The target is acetyl-CoA synthetase.

Target sequence: MWIVETDAILGVNCEEKHRFCVLFIVLMIPKGKEVILGMAKDPDFGPMLMFGLGGIYVEVLKDVAFRIAPIDKREANTMINEIRSFPLLRGVRGEEPADMQSIVDSLVKLSQLVTDFPEIIEMDINPLMVMPIGKGAVAVDCRISVEV

Starting minibinder sequence: SEDELRRIALLALVYFLDEFDAPRFYRVSFARIESPDGTVTTIPVDEEFLEEYREALREYLRRRR

A model of the two together, with the target as the first chain:
């Protein structure tokens, strides 16, 4: 069993913009490959989506792909293929491939969500646990920050 | 207003749960809400919570779309 807490809760102080932050946590997690889906508003381009593998790939290697929302399935697929660590999702040394269709679907769903809620200034799903092909994905932790 | 923003954040959470909720093989969830003044409240995300907000979510999206 995994209990996931993120230490990246957005802080609130009087000098910054007013915001509400929602953290959703799942207490029981199936094992899979961890990926991160994100959105932050860009002052010039609006909602900017982000995708990468969890852990050192995003944090240290900065191996992430970006797209301006909204996106469709074709764009989501190219986004996933852009990261340098993509071969890990295909499986190495006899591993089954990850359910990449579920990642595509999740990116499109995130794109639609942030389009439907323009008040969201930042959001992430960290991690999305991706099971082997055909088995789907589970959002483990979700953080939503809302501002006007 | 702060009450409106809080409600919108909760509606966004319900939207997320409806779109990303896998078949029910994982368990109890909660939402931790941090207000602009730094106040933190924790609510269980159970069937009562979801029922309370689903009709409001439908109305919100209908007005937006």
């Amino acid at each position: 069993m995994w209990i996931v807490e993120t230490d990246a809760i957005l802080g609130v102080n009087c000098e910054e913009k007013h915001r509400f932050c929602v953290l959703f946590i799942v207490l029981m997690i199936p094992k899979g490959k961890e990926v991160i889906l994100g959105m932050a508003k860009d002052p010039d381009f609006g909602p900017m989506l982000m995708f990468g593998l969890g852990g050192i790939y995003v944090e240290v290697l900065k191996d992430v792909a970006f797209r301006i929302a909204p996106i469709d399935k074709r764009e989501a697929n190219t986004m996933i293929n852009e990261i340098r660590s993509f071969p890990l999702l295909r499986g190495v040394r006899g591993e089954e491939p990850a359910d990449m269709q579920s990642i595509v679907d999740s990116l499109v769903k995130l794109s639609q969500l942030v389009t439907d809620f323009p008040e969201i200034i930042e959001m992430d799903i960290n991690p999305l646990m991706v099971m082997p092909i055909g088995k789907g994905a589970v959002a483990v932790d979700c953080r939503i920050s809302v501002e006007v | 207003s702060e009450d409106e923003l809080r409600r919108i954040a909760l509606l966004a959470l319900v939207y997320f749960l409806d779109e990303f909720d896998a078949p029910r093989f994982y368990r109890v969830s909660f939402a931790r809400i941090e207000s602009p003044d730094g106040t933190v409240t924790t609510i269980p995300v159970d069937e009562e919570f979801l029922e309370e907000y689903r009709e409001a979510l439908r109305e919100y999206l209908r007005r937006r779309r």

All structures and outcomes here were predicted by computation, and none was measured in the laboratory.

The first step made L5→M + E34→I in the binder, and computed binding went up. In the first helix, M5 kept the leucine's contacts with target F20 and V148 and also reached target E119. In the first strand, I34 preserved the backbone hydrogen bond to target C21. Methionine's reach or isoleucine's preference for strands may have helped, but their effects could not be separated. This design became the template, the best so far and the basis for further mutation.

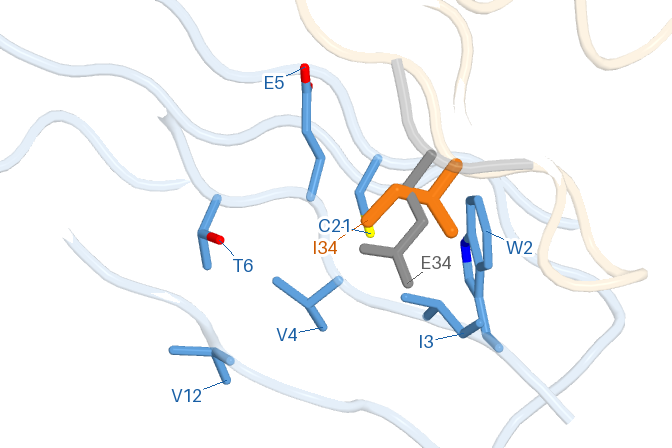
E34→I near target I3, V4 and C21, with the old side chain in gray, the new one in orange and target residues in blue. Each close-up shows one of several predicted models, with close polar atoms joined by dashes; the text counts only contacts that most of the models share.

A9→G + A31→E gave a much poorer predicted binder. A9, in the first helix, had rested against target V146, while A31, in the strand, only grazed target V22 and L23. The variant could not be placed reliably on the target, so its contacts were unknown. Glycine tends to loosen a helix and glutamate is costly beside nonpolar groups, so either could have been responsible. Both were discarded.

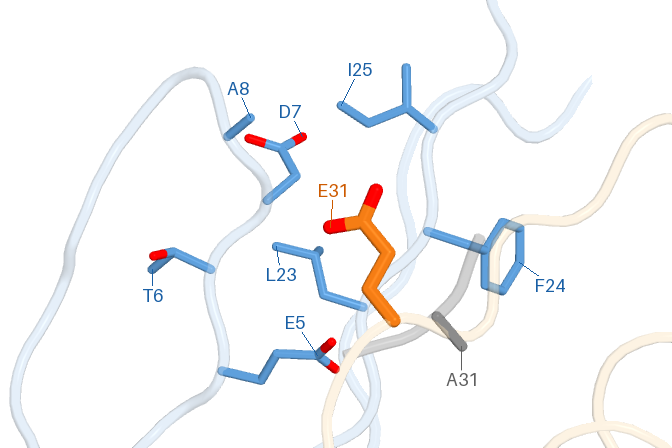
A31→E near target L23, F24 and I25, with the variant laid onto the earlier pose.

With A12→F + L17→H, computed binding fell sharply. The small A12 of the first helix had touched target F117 and I120. Phenylalanine instead met target F24, M123, I125, C142 and I144, and the whole binder shifted. H17 lost the leucine's contact with target F24, and binder residues 5, 6 and 9 each lost a contact too. The ring may have been too bulky for the original seat, although the more polar histidine could also have hurt. The template stayed as it was.

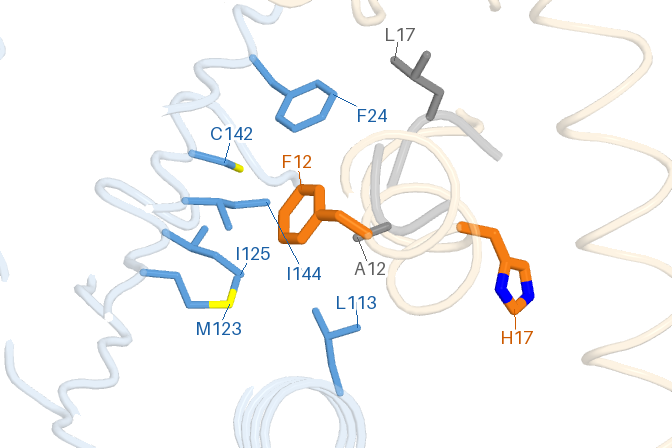
A12→F + L17→H among target F24, M123, I125, C142 and I144, with the old binder laid onto the new pose.

Next came A12→I + V28→G + F30→L, which was computed to be favorable. I12 held on to target F117 and I120 and extended to I144 and V146, suggesting that it filled hydrophobic space that alanine had left empty. In the binder's loop, G28 gave up the valine's packing against target F24. In the strand, L30 made a backbone hydrogen bond with target I25, where the phenylalanine had made only glancing contact. No single mutation could be credited, and all three entered the template.

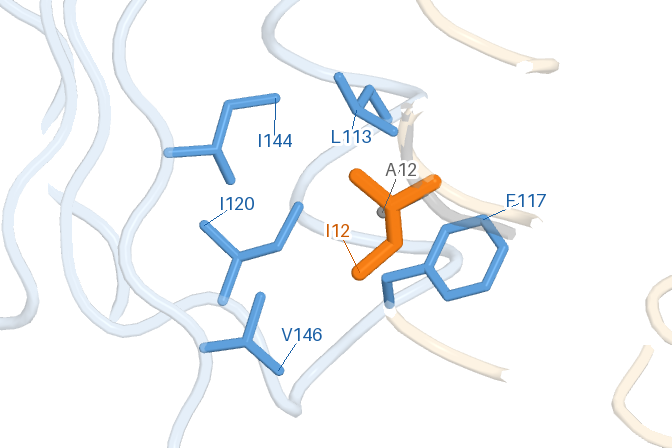
A12→I beside target F117, I120, I144 and V146.

I8→V + R64→Y was computed to be strongly unfavorable. Shortening residue 8 in the first helix preserved its contact with target E119 but removed that with F117. In the second helix, R64 had lain against target P118 and formed a salt bridge with E119, whereas the uncharged tyrosine found no lasting partner. The binder also shifted, perhaps because both helices lost a hold on the same target loop. Neither mutation was kept.

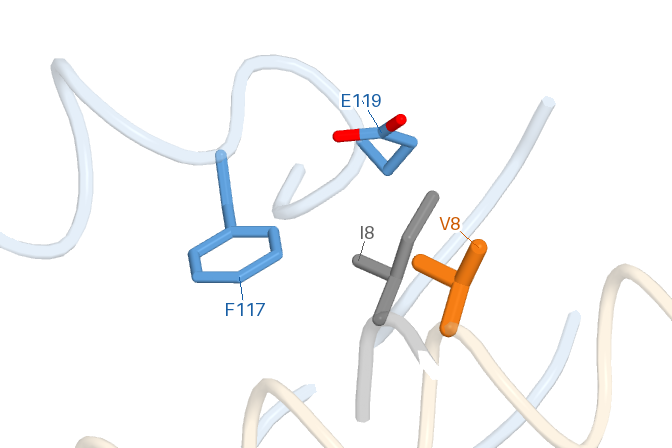
I8→V beside target F117 and E119.

Computed binding also dropped steeply with L11→Y + A31→I + R32→V. At the mutated sites little changed: Y11 still lay against target F117, I31 only brushed the target strand, and V32 retained the backbone hydrogen bond to target L23. Elsewhere, binder L57 lost target F117, Y60 lost its hydrogen bond to target E119, and I34 lost target L23. The larger tyrosine may have displaced the second helix, but this was not tested alone. The set was dropped.

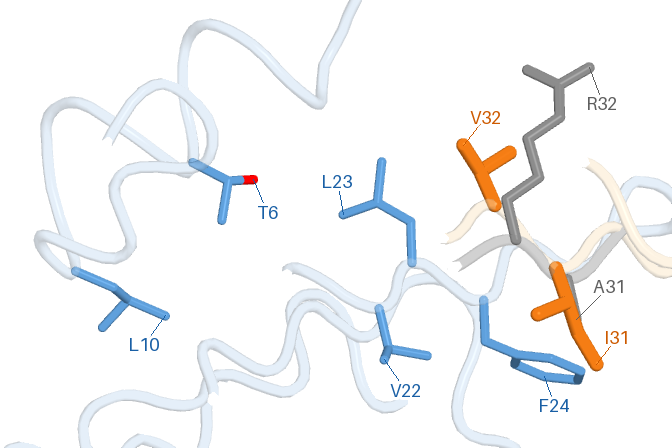
R32→V and A31→I near target V22, L23 and F24.

The single mutation I33→F produced a poorer predicted binder. This strand residue had packed against target F20, and the ring kept that contact while adding target V22. The contacts therefore did not explain the decline, a reminder that touching more residues need not mean fitting better. The template retained isoleucine.

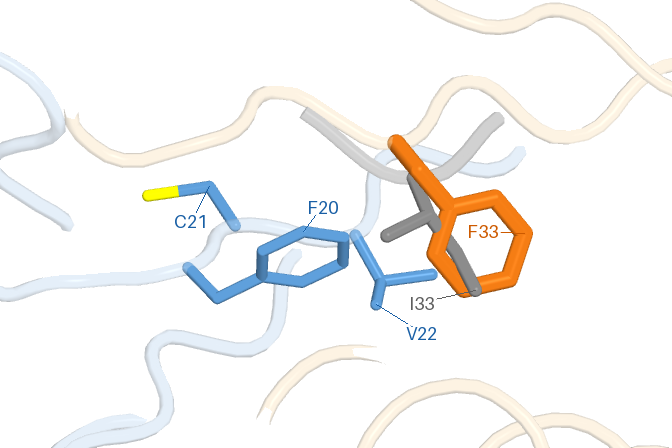
I33→F beside target F20, C21 and V22.

For I12→L + L17→Q, computed binding went far down, and no dependable pose emerged. In the template, I12 sat among target F117, I120, I144 and V146, and L17 covered target F24. Leucine has isoleucine's size but branches differently, and glutamine offers a polar amide to an aromatic surface. Both polar replacements at position 17 had now appeared in large losses, hinting that it needed a hydrophobic residue, though each had come with a change at position 12. The pair was rejected.

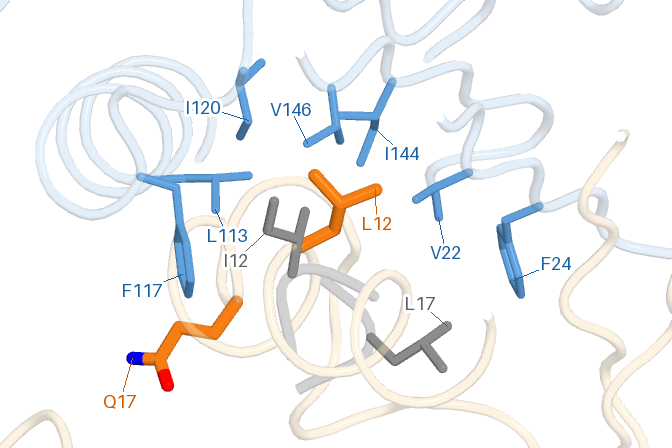
I12→L + L17→Q near target F24, F117, I120, I144 and V146, with the variant laid onto the earlier pose.

F16→K + I34→V made a far poorer predicted binder, again without a trustworthy pose. From the first helix, F16 had reached into a hydrophobic patch formed by target F24, M123, I125, A139 and C142. I34 had touched target C14 and L23 alongside its backbone bond to C21. Burying a lysine's charge in that patch seemed a likelier cause than trimming one carbon from residue 34. The template was unchanged.

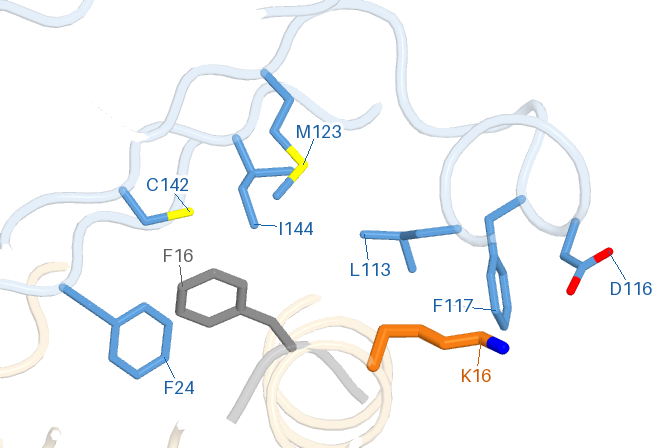
F16→K near target F24, L113, M123, C142 and I144.

The combination Y15→K + I33→Q was computed to be highly unfavorable. Y15, in the first helix, had packed against target L113, D116 and F117 and hydrogen-bonded to D116. Lysine still touched L113 and F117 but lost D116, despite carrying the opposite charge. Q33 remained against target F20, now with a polar side chain. Tyrosine's pairing of a broad ring with a hydroxyl probably suited its partly polar site better, though the glutamine may have shared the blame. Neither was carried forward.

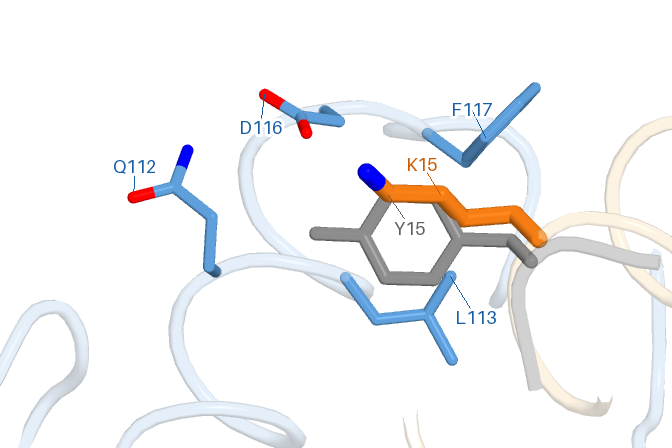
Y15→K beside target Q112, L113, D116 and F117.

A22→V + S35→L lowered computed binding. In the binder's loop, V22 gained a contact with target F24 that alanine had lacked. At the end of the strand, however, L35 only skimmed target R19 and F20, where serine had sat against F20. Binder E2 and R6 also came away from target F20, and I8 from target F117. The pair was set aside.

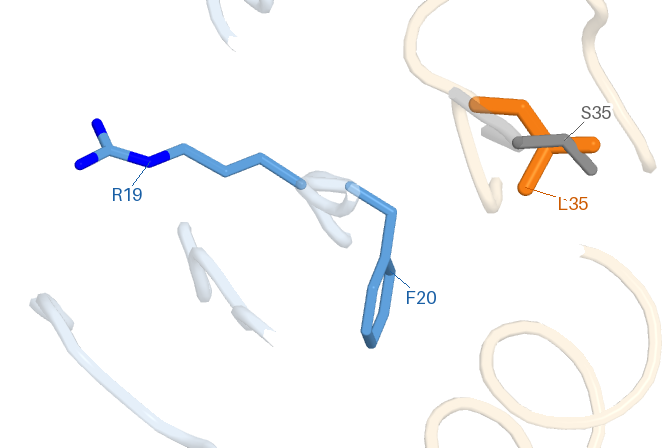
S35→L, from the double mutant, beside target R19 and F20.

S35→L was then tried alone and was computed to be unfavorable. The leucine made only a faint contact with target R19, and binder E2 and R6 again lost target F20, while binder Y26 gained a hydrogen bond to the backbone of target A139. This mutation was thus sufficient for a decline without A22→V. A small residue at position 35 probably let the strand and the start of the helix close around target F20, and serine stayed.

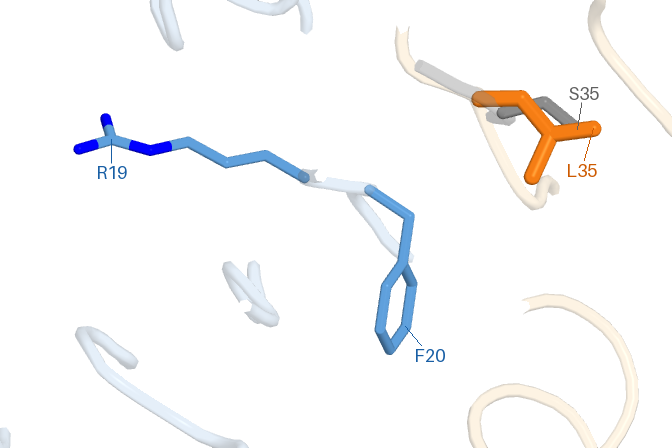
S35→L on its own, beside target R19 and F20.

After E19→L, computed binding rose. Near the end of the first helix, the glutamate had contributed only a backbone hydrogen bond to target K109, with no salt bridge. Leucine kept that bond and added packing against target K109 and L113, while binder Y15 gained a hydrogen bond to target Q112. Much of a lysine side chain is hydrocarbon, which may explain why a nonpolar neighbor served better than an acidic one. L19 joined the template.

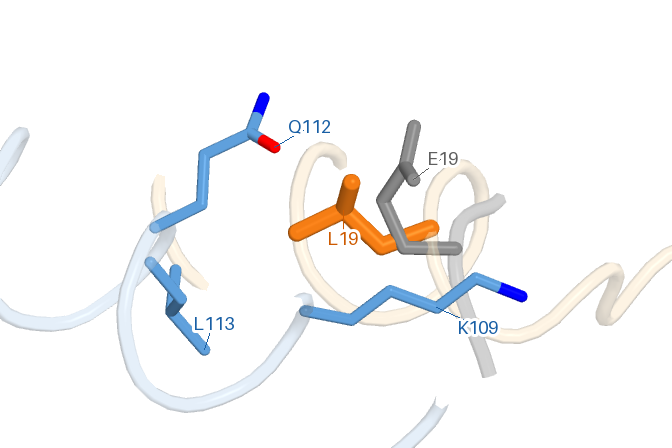
E19→L beside target K109, Q112 and L113.

R32→I + I33→F yielded a much poorer predicted binder. I32 kept the backbone bond to target L23 and added side-chain packing there, while F33 again touched target F20 and V22. Binder E2 lost target F20, and M5 lost target E119. The decline exceeded that of I33→F alone, suggesting an added cost from I32, although the template had changed in between. Both mutations were left behind.

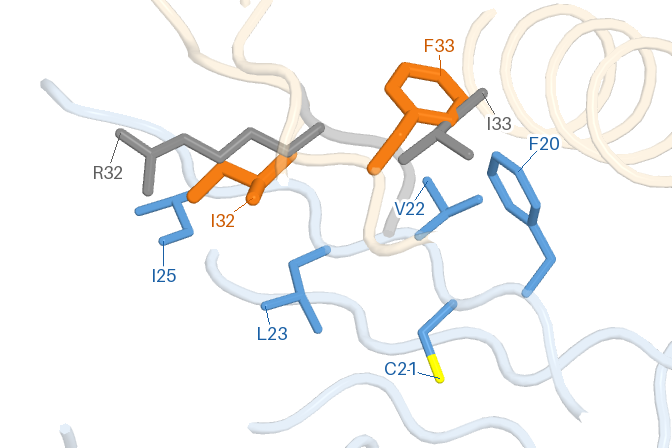
R32→I + I33→F along target F20, V22, L23 and I25.

Computed binding went down with I12→A + I33→F. Restoring alanine kept target F117 and I120 but surrendered I144 and V146, and binder R65 lost its salt bridge to target D116. F33 made the same contacts as before. Because I33→F had been unfavorable by itself, this step could not establish what the isoleucine at position 12 was worth. The template kept both isoleucines.

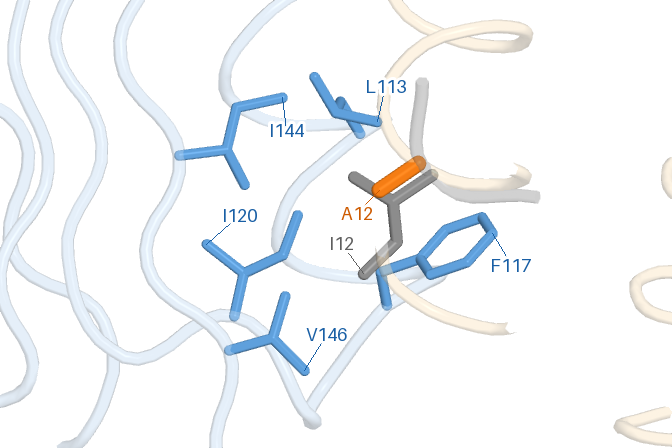
I12→A beside target F117, I120, I144 and V146.

R32→Y + I43→Y gave a better predicted binder. Y32 maintained the backbone bond to target L23 and packed against both L23 and I25. Residue 43, in the second strand, had no stable target contact before or after. Binder A22, S29 and I33 gained contacts with target F24, V26 and V22, respectively, while F16 lost target M123, I125 and A139. Tyrosine's ring may have spanned the target strand in a way that valine and isoleucine had not, though an indirect effect of Y43 remained possible. Both were adopted.

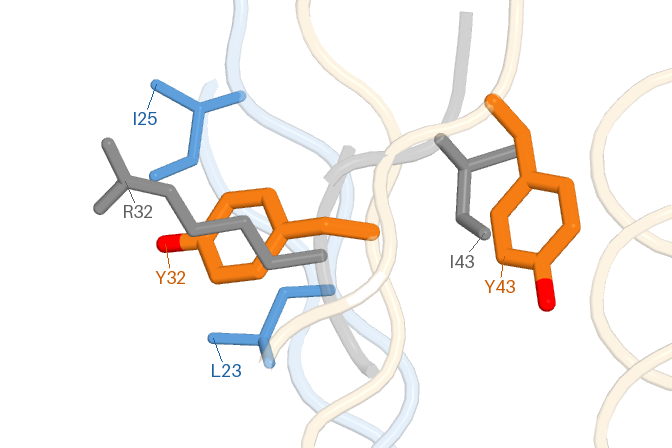
R32→Y + I43→Y, with target L23 and I25.

F16→V + S29→M was computed to be very unfavorable. V16 still touched target F24 and L113 but exchanged C142 for I144, and M29, in the strand, met the same target F24 and V26 as serine had. Binder L19, A22 and Y32 lost target L113, F24 and I25, respectively. Valine probably underfilled the hydrophobic patch, which, together with the lysine variant, suggested a need for nonpolar bulk at position 16. Crowding by methionine could not be excluded, and the pair was discarded.

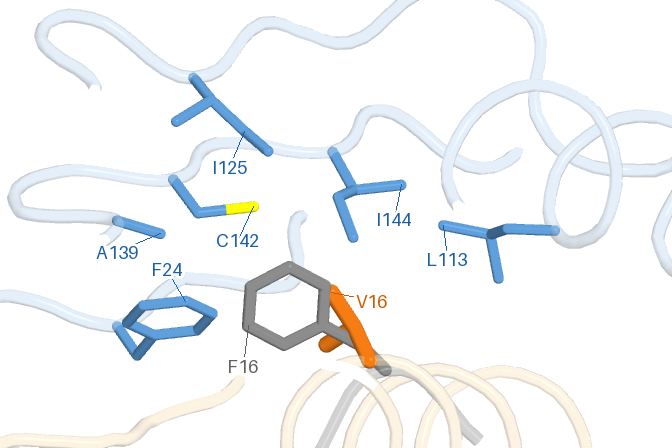
F16→V near target F24, L113, C142 and I144.

The best design overall was a far better predicted binder than the start, with a confidently modelled interface. It carried L5→M + A12→I + E19→L + V28→G + F30→L + R32→Y + E34→I + I43→Y.

Final sequence: SEDEMRRIALLILVYFLDLFDAPRFYRGSLAYIISPDGTVTTYPVDEEFLEEYREALREYLRRRR

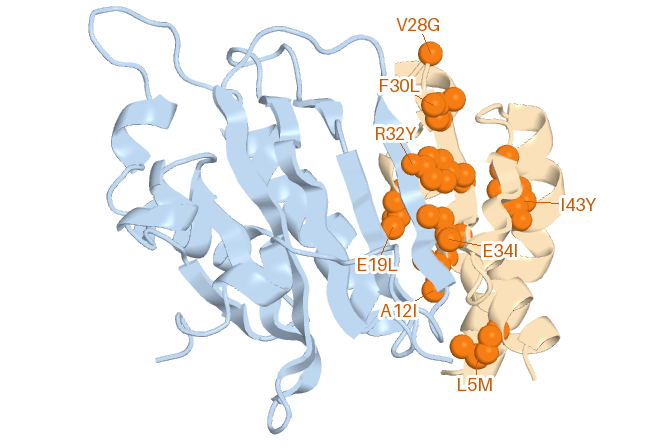
The final complex, with the target in pale blue, the binder in pale orange and side chains that differ from the start as orange spheres.

Taken together, the predictions favored a first helix with well-fitted hydrophobic side chains, although many positions were tested only in combination. These included isoleucine at binder positions 8 and 12 around target F117, phenylalanine at 16 and leucine at 17 against target F24, and leucine at 19 against target K109 and L113. Polar contacts came from binder Y15 and R65 to target D116, and from binder Y60 and R64 to target E119. Along the strand, the predictions favored backbone pairing of binder residues 30, 32 and 34 with target I25, L23 and C21, with tyrosine at 32, isoleucine at 33 and 34, and a small serine at 35. They most directly disfavored phenylalanine at 33 and leucine at 35. With less certainty, they argued against a ring at 12, a charged or small residue at 16, a polar one at 17, and giving up Y15 or R64.